The surface this binder covers on pyridoxamine 5-phosphate oxidase from Actinomycetes is mostly a patch of beta strands, with aromatic and aliphatic side chains on show and loops and helices around the rim. The binder is a helical miniprotein of 75 residues. Every structure and outcome here is computed, and none has been checked by experiment.

The target sequence is MQKENVRKLREVLQTLDTVMLTTVDDKYHLVSRPMAVRLADFDGVVRLFAPTDARCVAHIAARAWVNVAYTSPAVSVSLAGLATLVTDHQRVARYWHDGFKPWSAGPTAATLIEISVFEGRSWTVSEPAQQVARRAG

The starting binder is NDFIDRVIRKLLEHLIRKFRRRGDPELERIAQEMLQAHRNDDEADFRRAFEEFKKAAKGIRELEMDIAFLERQLQ

Computed backbone of the complex, before any changes:
Amino acid sequence: MQKENVRKLREVLQTLDTVMLTTVDDKYHLVSRPMAVRLADFDGVVRLFAPTDARCVAHIAARAWVNVAYTSPAVSVSLAGLATLVTDHQRVARYWHDGFKPWSAGPTAATLIEISVFEGRSWTVSEPAQQVARRAG
Amino acid sequence: NDFIDRVIRKLLEHLIRKFRRRGDPELERIAQEMLQAHRNDDEADFRRAFEEFKKAAKGIRELEMDIAFLERQLQ
């Protein structure tokens, strides 16, 4: 993955409050829901919180491939990745902040979803799509 | 690529846990061999183990996306 593309993606991601998470359900359908996000220091991992009993947590436990998407008039983002479910309280609390309260009763009732990105794209008004997290051929 | 290498490791760790939980020792062993080859940066051993994995996983729909991802990384 190119450093310049990661830097541009990081700049876009750090401004986002909410993204759409797409998971594969038990009928192999792609389903999406809004998720609160904090991406101040994007390092190739997107971190999201969900209630531990949320359907998306069960989806990821069975099939871990996911997409994270965002769109606005100025910028759009699509991130393909592999989700890992984290329930360790210390790790959950490390990344928790009050902005996640509407999505969960608190860090002890939440699962941290860590999405290791393997491919990311962004589109801006003034430039064509940018490729991120691609294996060099 | 550090991002792709991380995803491969996370995928194999996920598969090992899934096969252990479901009691599939053949697929668990092969996934462990792939993970070890990946950690050792041993492409030849990884490819050998991956061919074995594809044979053992033949017809298992749940593993098709995992196999497709790994196949792409070796092409």

The binder lays its first and fourth helices over the target's Trp65, Leu82 and Phe118. Each mutant is built from, and compared with, the best design so far, which we call the reference. Substitutions are always in the binder.

Does changing asparagine 1 to glutamate, arginine 6 to alanine and leucine 11 to glutamate make a better binder? No, the prediction is far poorer, and the mutant finds no convincing place on the target. In the reference, Arg6 hydrogen-bonds to the backbone of target Asp43, and Leu11 rests on target Trp65 and Leu82. Removing that donor or putting a charge against those greasy side chains could each be costly, but their effects cannot be separated.

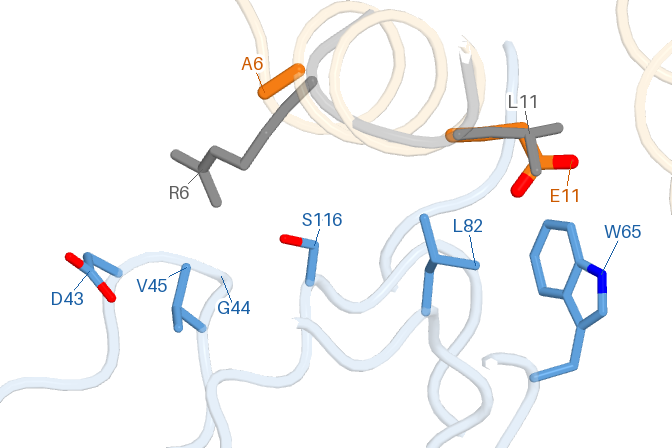
Arginine 6 to alanine and leucine 11 to glutamate, laid onto the starting pose near target Asp43, Trp65 and Leu82, with old side chains gray, new ones orange and target residues blue. The close-ups each come from a single predicted structure, whose polar contacts are dashed; some don't hold up in repeat predictions, and the text doesn't count them.

Would phenylalanine 3 to leucine outperform the reference? Yes, it is predicted to, and this mutant becomes the reference. Phe3 sits against target Met1, Val6 and Gly44, whereas Leu3 only grazes Val117. Elsewhere, some packing by binder Arg6 and Val7 goes, while binder Arg21 and Glu62 gain hydrogen bonds to target Ala61 and Tyr28, respectively. Perhaps the smaller side chain lets the binder settle differently.

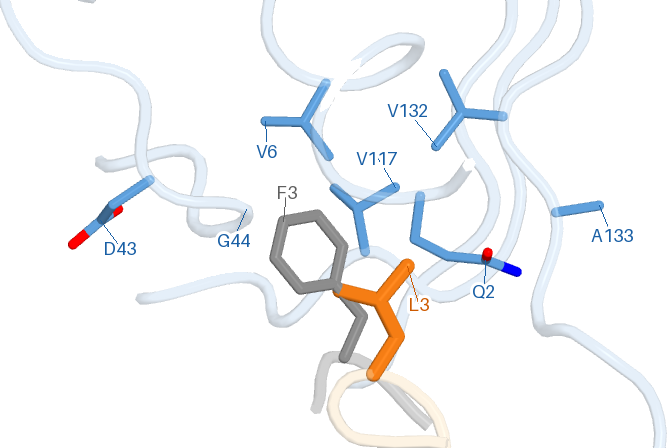
Phenylalanine 3 to leucine, with target Val6, Gly44 and Val117.

Does lysine 55 to alanine improve, impair or maintain binding? It likely maintains it, by the prediction, so the reference stays. This position in the third helix has no lasting contact with the target as either residue, which probably explains the indifference.

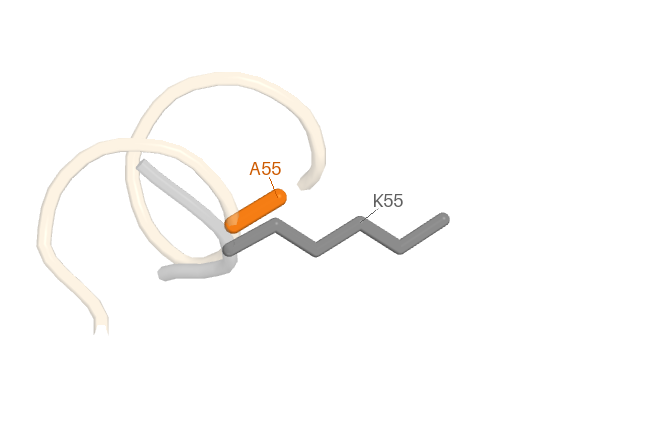
Lysine 55 to alanine, with no target residue near enough to draw.

With lysine 18 to leucine, does the binder still hold on as well? Yes, about as well in the model, and the reference is unchanged. Lys18, in the first helix, touches target Ala62 and hydrogen-bonds to its backbone. Leucine cannot make that bond and just brushes Ala61 and Ala62, so the bond appears dispensable.

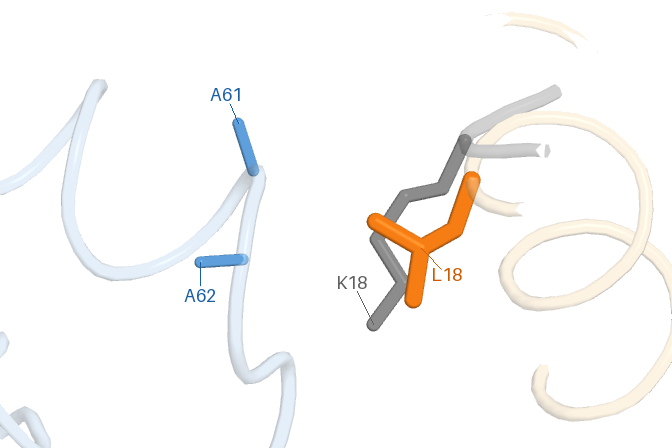
Lysine 18 to leucine, beside target Ala61 and Ala62.

Is binding tightened or loosened by asparagine 1 to histidine? Seemingly neither, as computed, and we keep the asparagine. It only skims target Arg135 from the tip of the binder, and histidine finds no regular partner, so little seems to be at stake.

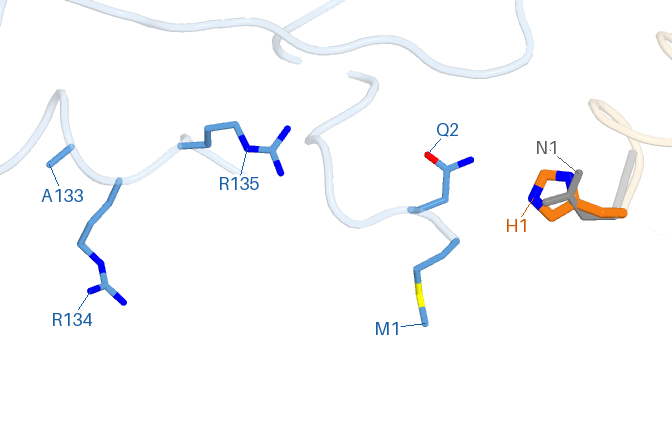
Asparagine 1 to histidine, near target Met1, Gln2 and Arg135.

Is the mutant with asparagine 1 to aspartate, valine 7 to tyrosine and arginine 61 to proline a better binder? No, it is predicted to be much poorer, with no reliable bound arrangement. Val7 fits among target Trp65, Leu82 and Phe118, where tyrosine may be too large. Binder Arg61 lies against target Tyr28, and proline could both lose that contact and distort the fourth helix. Either might account for the result.

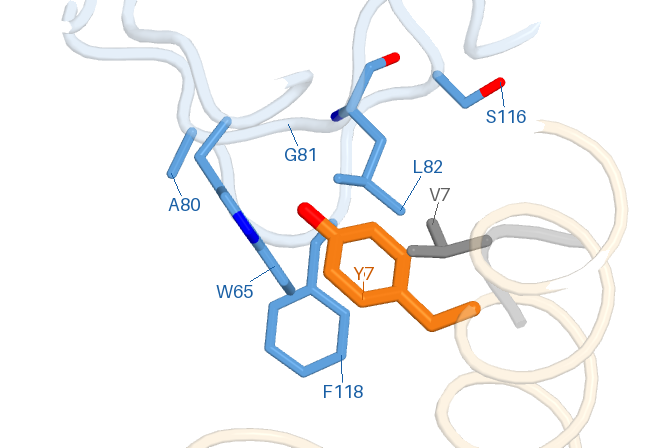
Valine 7 to tyrosine, among target Trp65, Leu82, Ser116 and Phe118.

Would arginine 17 to lysine, arginine 21 to tyrosine and arginine 61 to lysine together beat the reference? No, the model has them roughly tied, and none is kept. The binder gives up Arg17's faint touch on target Thr84 and Arg21's hydrogen bond to the backbone of target Ala61. Lys61 still lies against target Tyr28 and adds a hydrogen bond from its own backbone. These changes may be minor, or they may cancel.

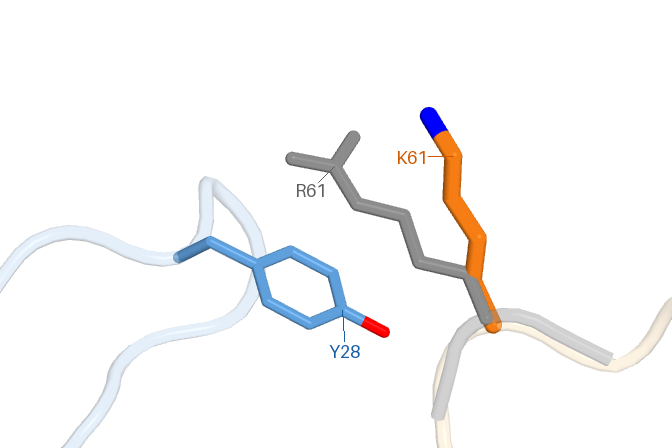
Arginine 61 to lysine, against target Tyr28.

What does aspartate 66 to leucine do to binding? It likely impairs it severely, and the prediction no longer settles on a trustworthy complex. Asp66, in the fourth helix, hydrogen-bonds to target Trp65. A tryptophan ring is mostly hydrophobic but carries an NH that needs an acceptor. Leucine offers none, which may be the problem.

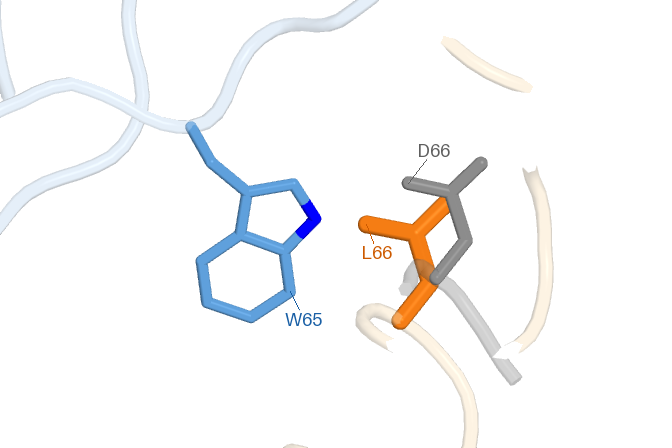
Aspartate 66 to leucine, next to target Trp65.

Does the binder hold on as well after leucine 11 to phenylalanine? No, its predicted hold is far weaker. Phe11 meets the same target residues as Leu11, Trp65 and Leu82, but binder Val7 loses touch with Trp65. On target Tyr28, binder Met65 makes contact and Arg61 drops away. The larger, stiffer ring may be nudging its neighbors out of place.

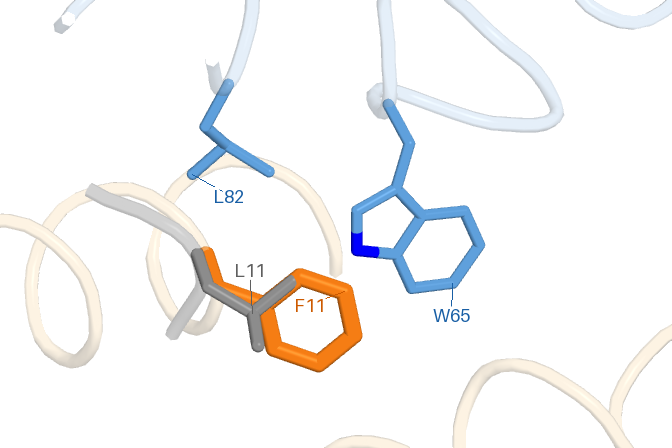
Leucine 11 to phenylalanine, against target Trp65 and Leu82.

With histidine 14 to arginine, is binding tightened or loosened? Tightened, by the look of the prediction, and the arginine joins Leu3 in a new reference. His14, in the first helix, rests against target Ala61 and Ala64. Arg14 keeps the Ala64 contact and hydrogen-bonds to the backbone of target Ile60, Ala61 and Ala62. These residues end a helix, where exposed carbonyl oxygens suit a long, positively charged donor, a plausible source of the gain. Binder Lys18 lets go of Ala62, while Phe69 gains contact with target Phe118.

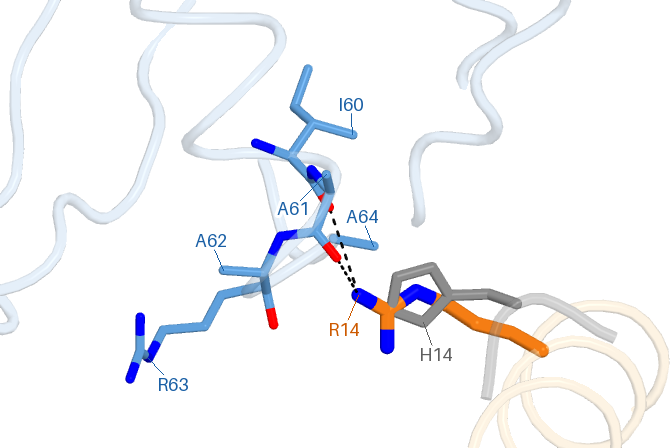
Histidine 14 to arginine, with target Ile60 through Ala64.

Do lysine 10 to asparagine, arginine 14 to glutamine and methionine 65 to tryptophan make a better binder? No, a far poorer one is predicted. Asn10 gains a hydrogen bond to target Ser116, which Lys10 hardly reaches. The binder's new tryptophan touches target Val24 as well as methionine's partner, target Trp65. Gln14 leaves the helix end and bonds to target Ala83 and Thr84. Losing the arginine's bonds is a reasonable suspect, though the other substitutions may contribute.

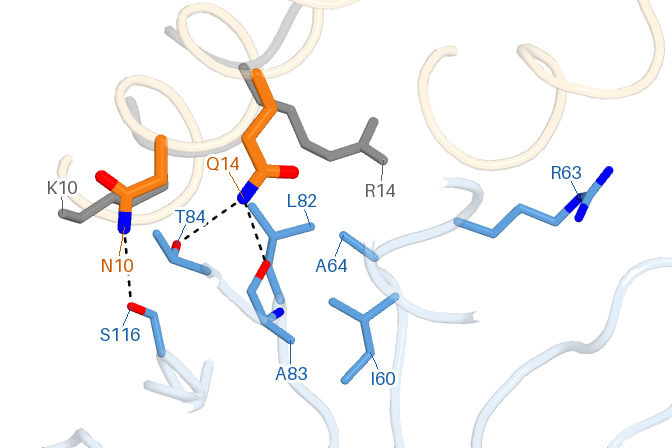
Arginine 14 to glutamine and lysine 10 to asparagine, with target Ile60, Ala83, Thr84 and Ser116.

Would aspartate 66 to methionine outperform the reference? No, it falls far short in the prediction. The hydrogen bond to target Trp65 gives way to a glancing touch, and binder Val7 and Arg61 lose contact with target Trp65 and Tyr28, respectively. Methionine is more flexible than leucine yet also fares badly, suggesting that the missing acceptor matters more than shape.

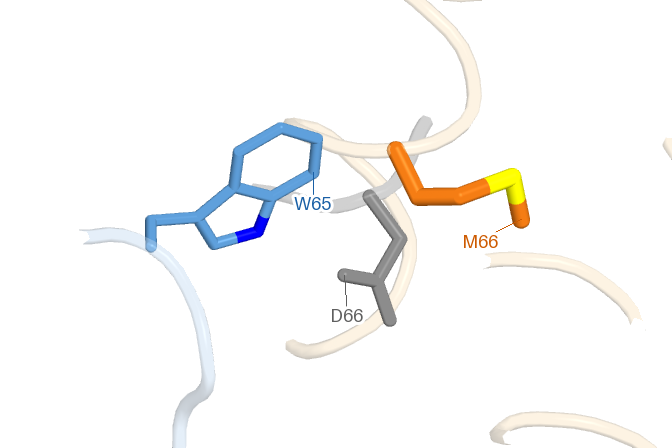
Aspartate 66 to methionine, next to target Trp65.

Does phenylalanine 69 to methionine improve, impair or maintain binding? The model says it impairs it greatly. Both side chains reach from the fourth helix to target Trp65 and Phe118, so the contacts alone do not explain the drop. A flat, rigid ring may fit these aromatic partners better than a flexible chain does.

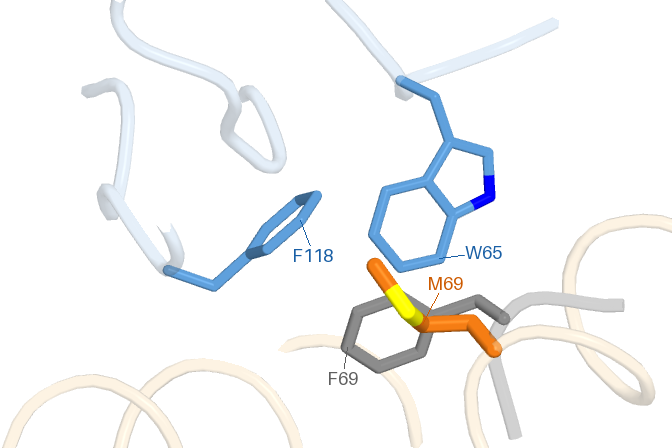
Phenylalanine 69 to methionine, against target Trp65 and Phe118.

After asparagine 1 to serine, arginine 21 to glutamate and phenylalanine 69 to tryptophan, does the binder hold on as well? Yes, and better still by the prediction, so all three enter the reference. Ser1 swaps a hydrogen bond to the backbone of target Met1 for a light touch on Gln2. Position 21 has no stable contact here before or after. Trp69 keeps target Trp65 and Phe118 as partners, and binder Arg6 regains a bond to the backbone of target Gly44. The broader ring is an appealing explanation, but no mutant tests it alone.

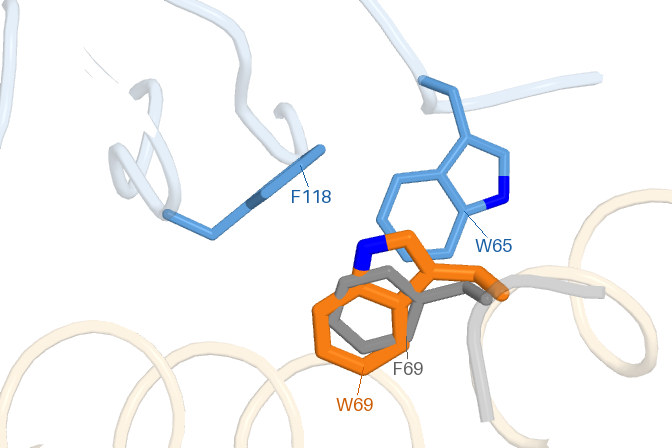
Phenylalanine 69 to tryptophan, against target Trp65 and Phe118.

Do leucine 3 to methionine, arginine 39 to glutamine and glycine 59 to aspartate tighten or loosen binding? Neither, it seems from the model, and they are not adopted. Binder position 3 trades target Ala133 for Val117, one small hydrophobic contact for another. Positions 39 and 59 have no persistent target contact in either form.

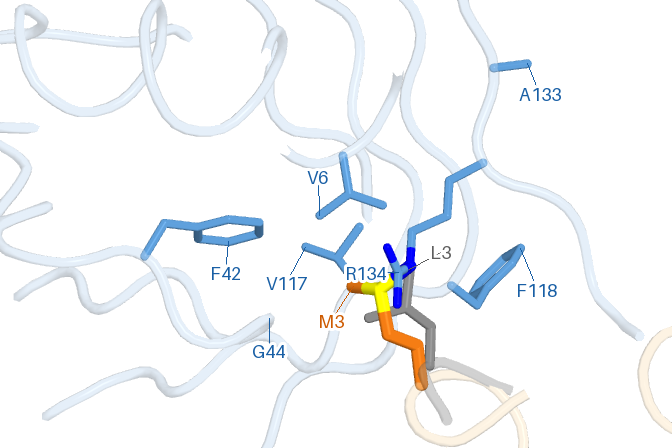
Leucine 3 to methionine, near target Val117 and Ala133.

Is the arginine 61 to lysine mutant, with no other change, a better binder? No, the two are predicted to be on par, and arginine stays. Lysine keeps the packing against target Tyr28 but lacks the backbone hydrogen bond that Arg61 makes in this reference. Either long side chain seems able to lie along the ring.

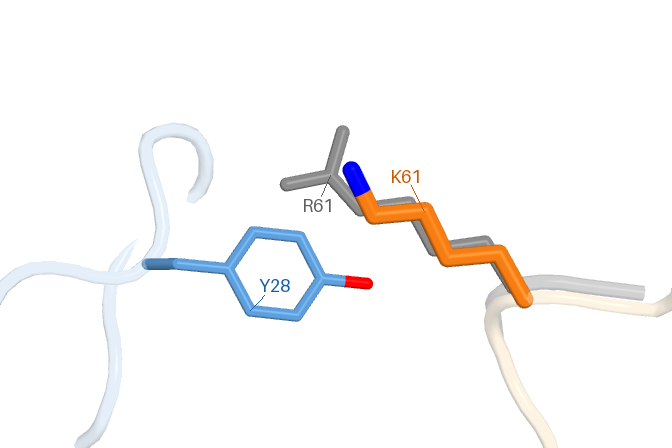
Arginine 61 to lysine, beside target Tyr28.

The best design overall carries asparagine 1 to serine, phenylalanine 3 to leucine, histidine 14 to arginine, arginine 21 to glutamate and phenylalanine 69 to tryptophan. It is predicted to bind far better than the starting design, with a confidently modelled interface.

Its sequence is SDLIDRVIRKLLERLIRKFRERGDPELERIAQEMLQAHRNDDEADFRRAFEEFKKAAKGIRELEMDIAWLERQLQ

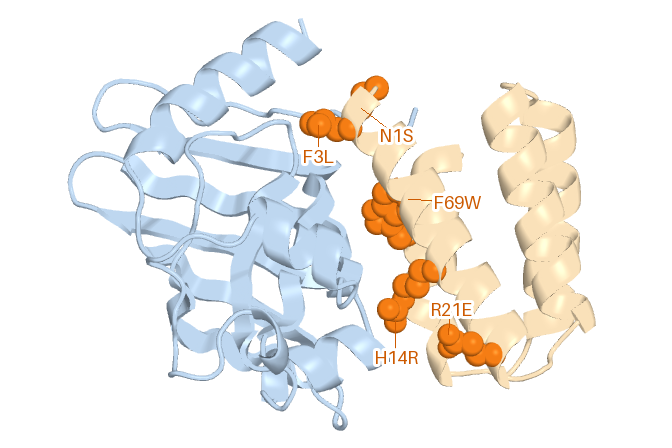
The final complex, with the target pale blue, the binder pale orange and the side chains that differ from the start as orange spheres.

The predictions favor a binder that closely surrounds the target's Trp65 and covers the neighboring Leu82 and Phe118. On the binder, that means modest aliphatic side chains at positions 7 and 11, an aromatic ring at 69, and a hydrogen-bond acceptor such as aspartate at 66. Methionine at binder position 65 also lies on this patch, though it is never varied alone.

Around the rim, the predictions favor arginine at binder position 14, reaching the target backbone from Ile60 to Ala62, and leucine over phenylalanine at 3. Binder Arg6 bonds to the loop at target Asp43 and Gly44, although its separate worth is untested. Either arginine or lysine at binder position 61 serves against target Tyr28, and positions 1, 18 and 55 tolerate the single substitutions tried.

The clearest things to avoid, by these predictions, are a hydrophobic replacement for Asp66, a bulky ring at 11 and the loss of the ring at 69. Charge at 11, tyrosine at 7, proline at 61 and shorter side chains in place of Arg6 or Arg14 also deserve caution, though that evidence comes from combined substitutions.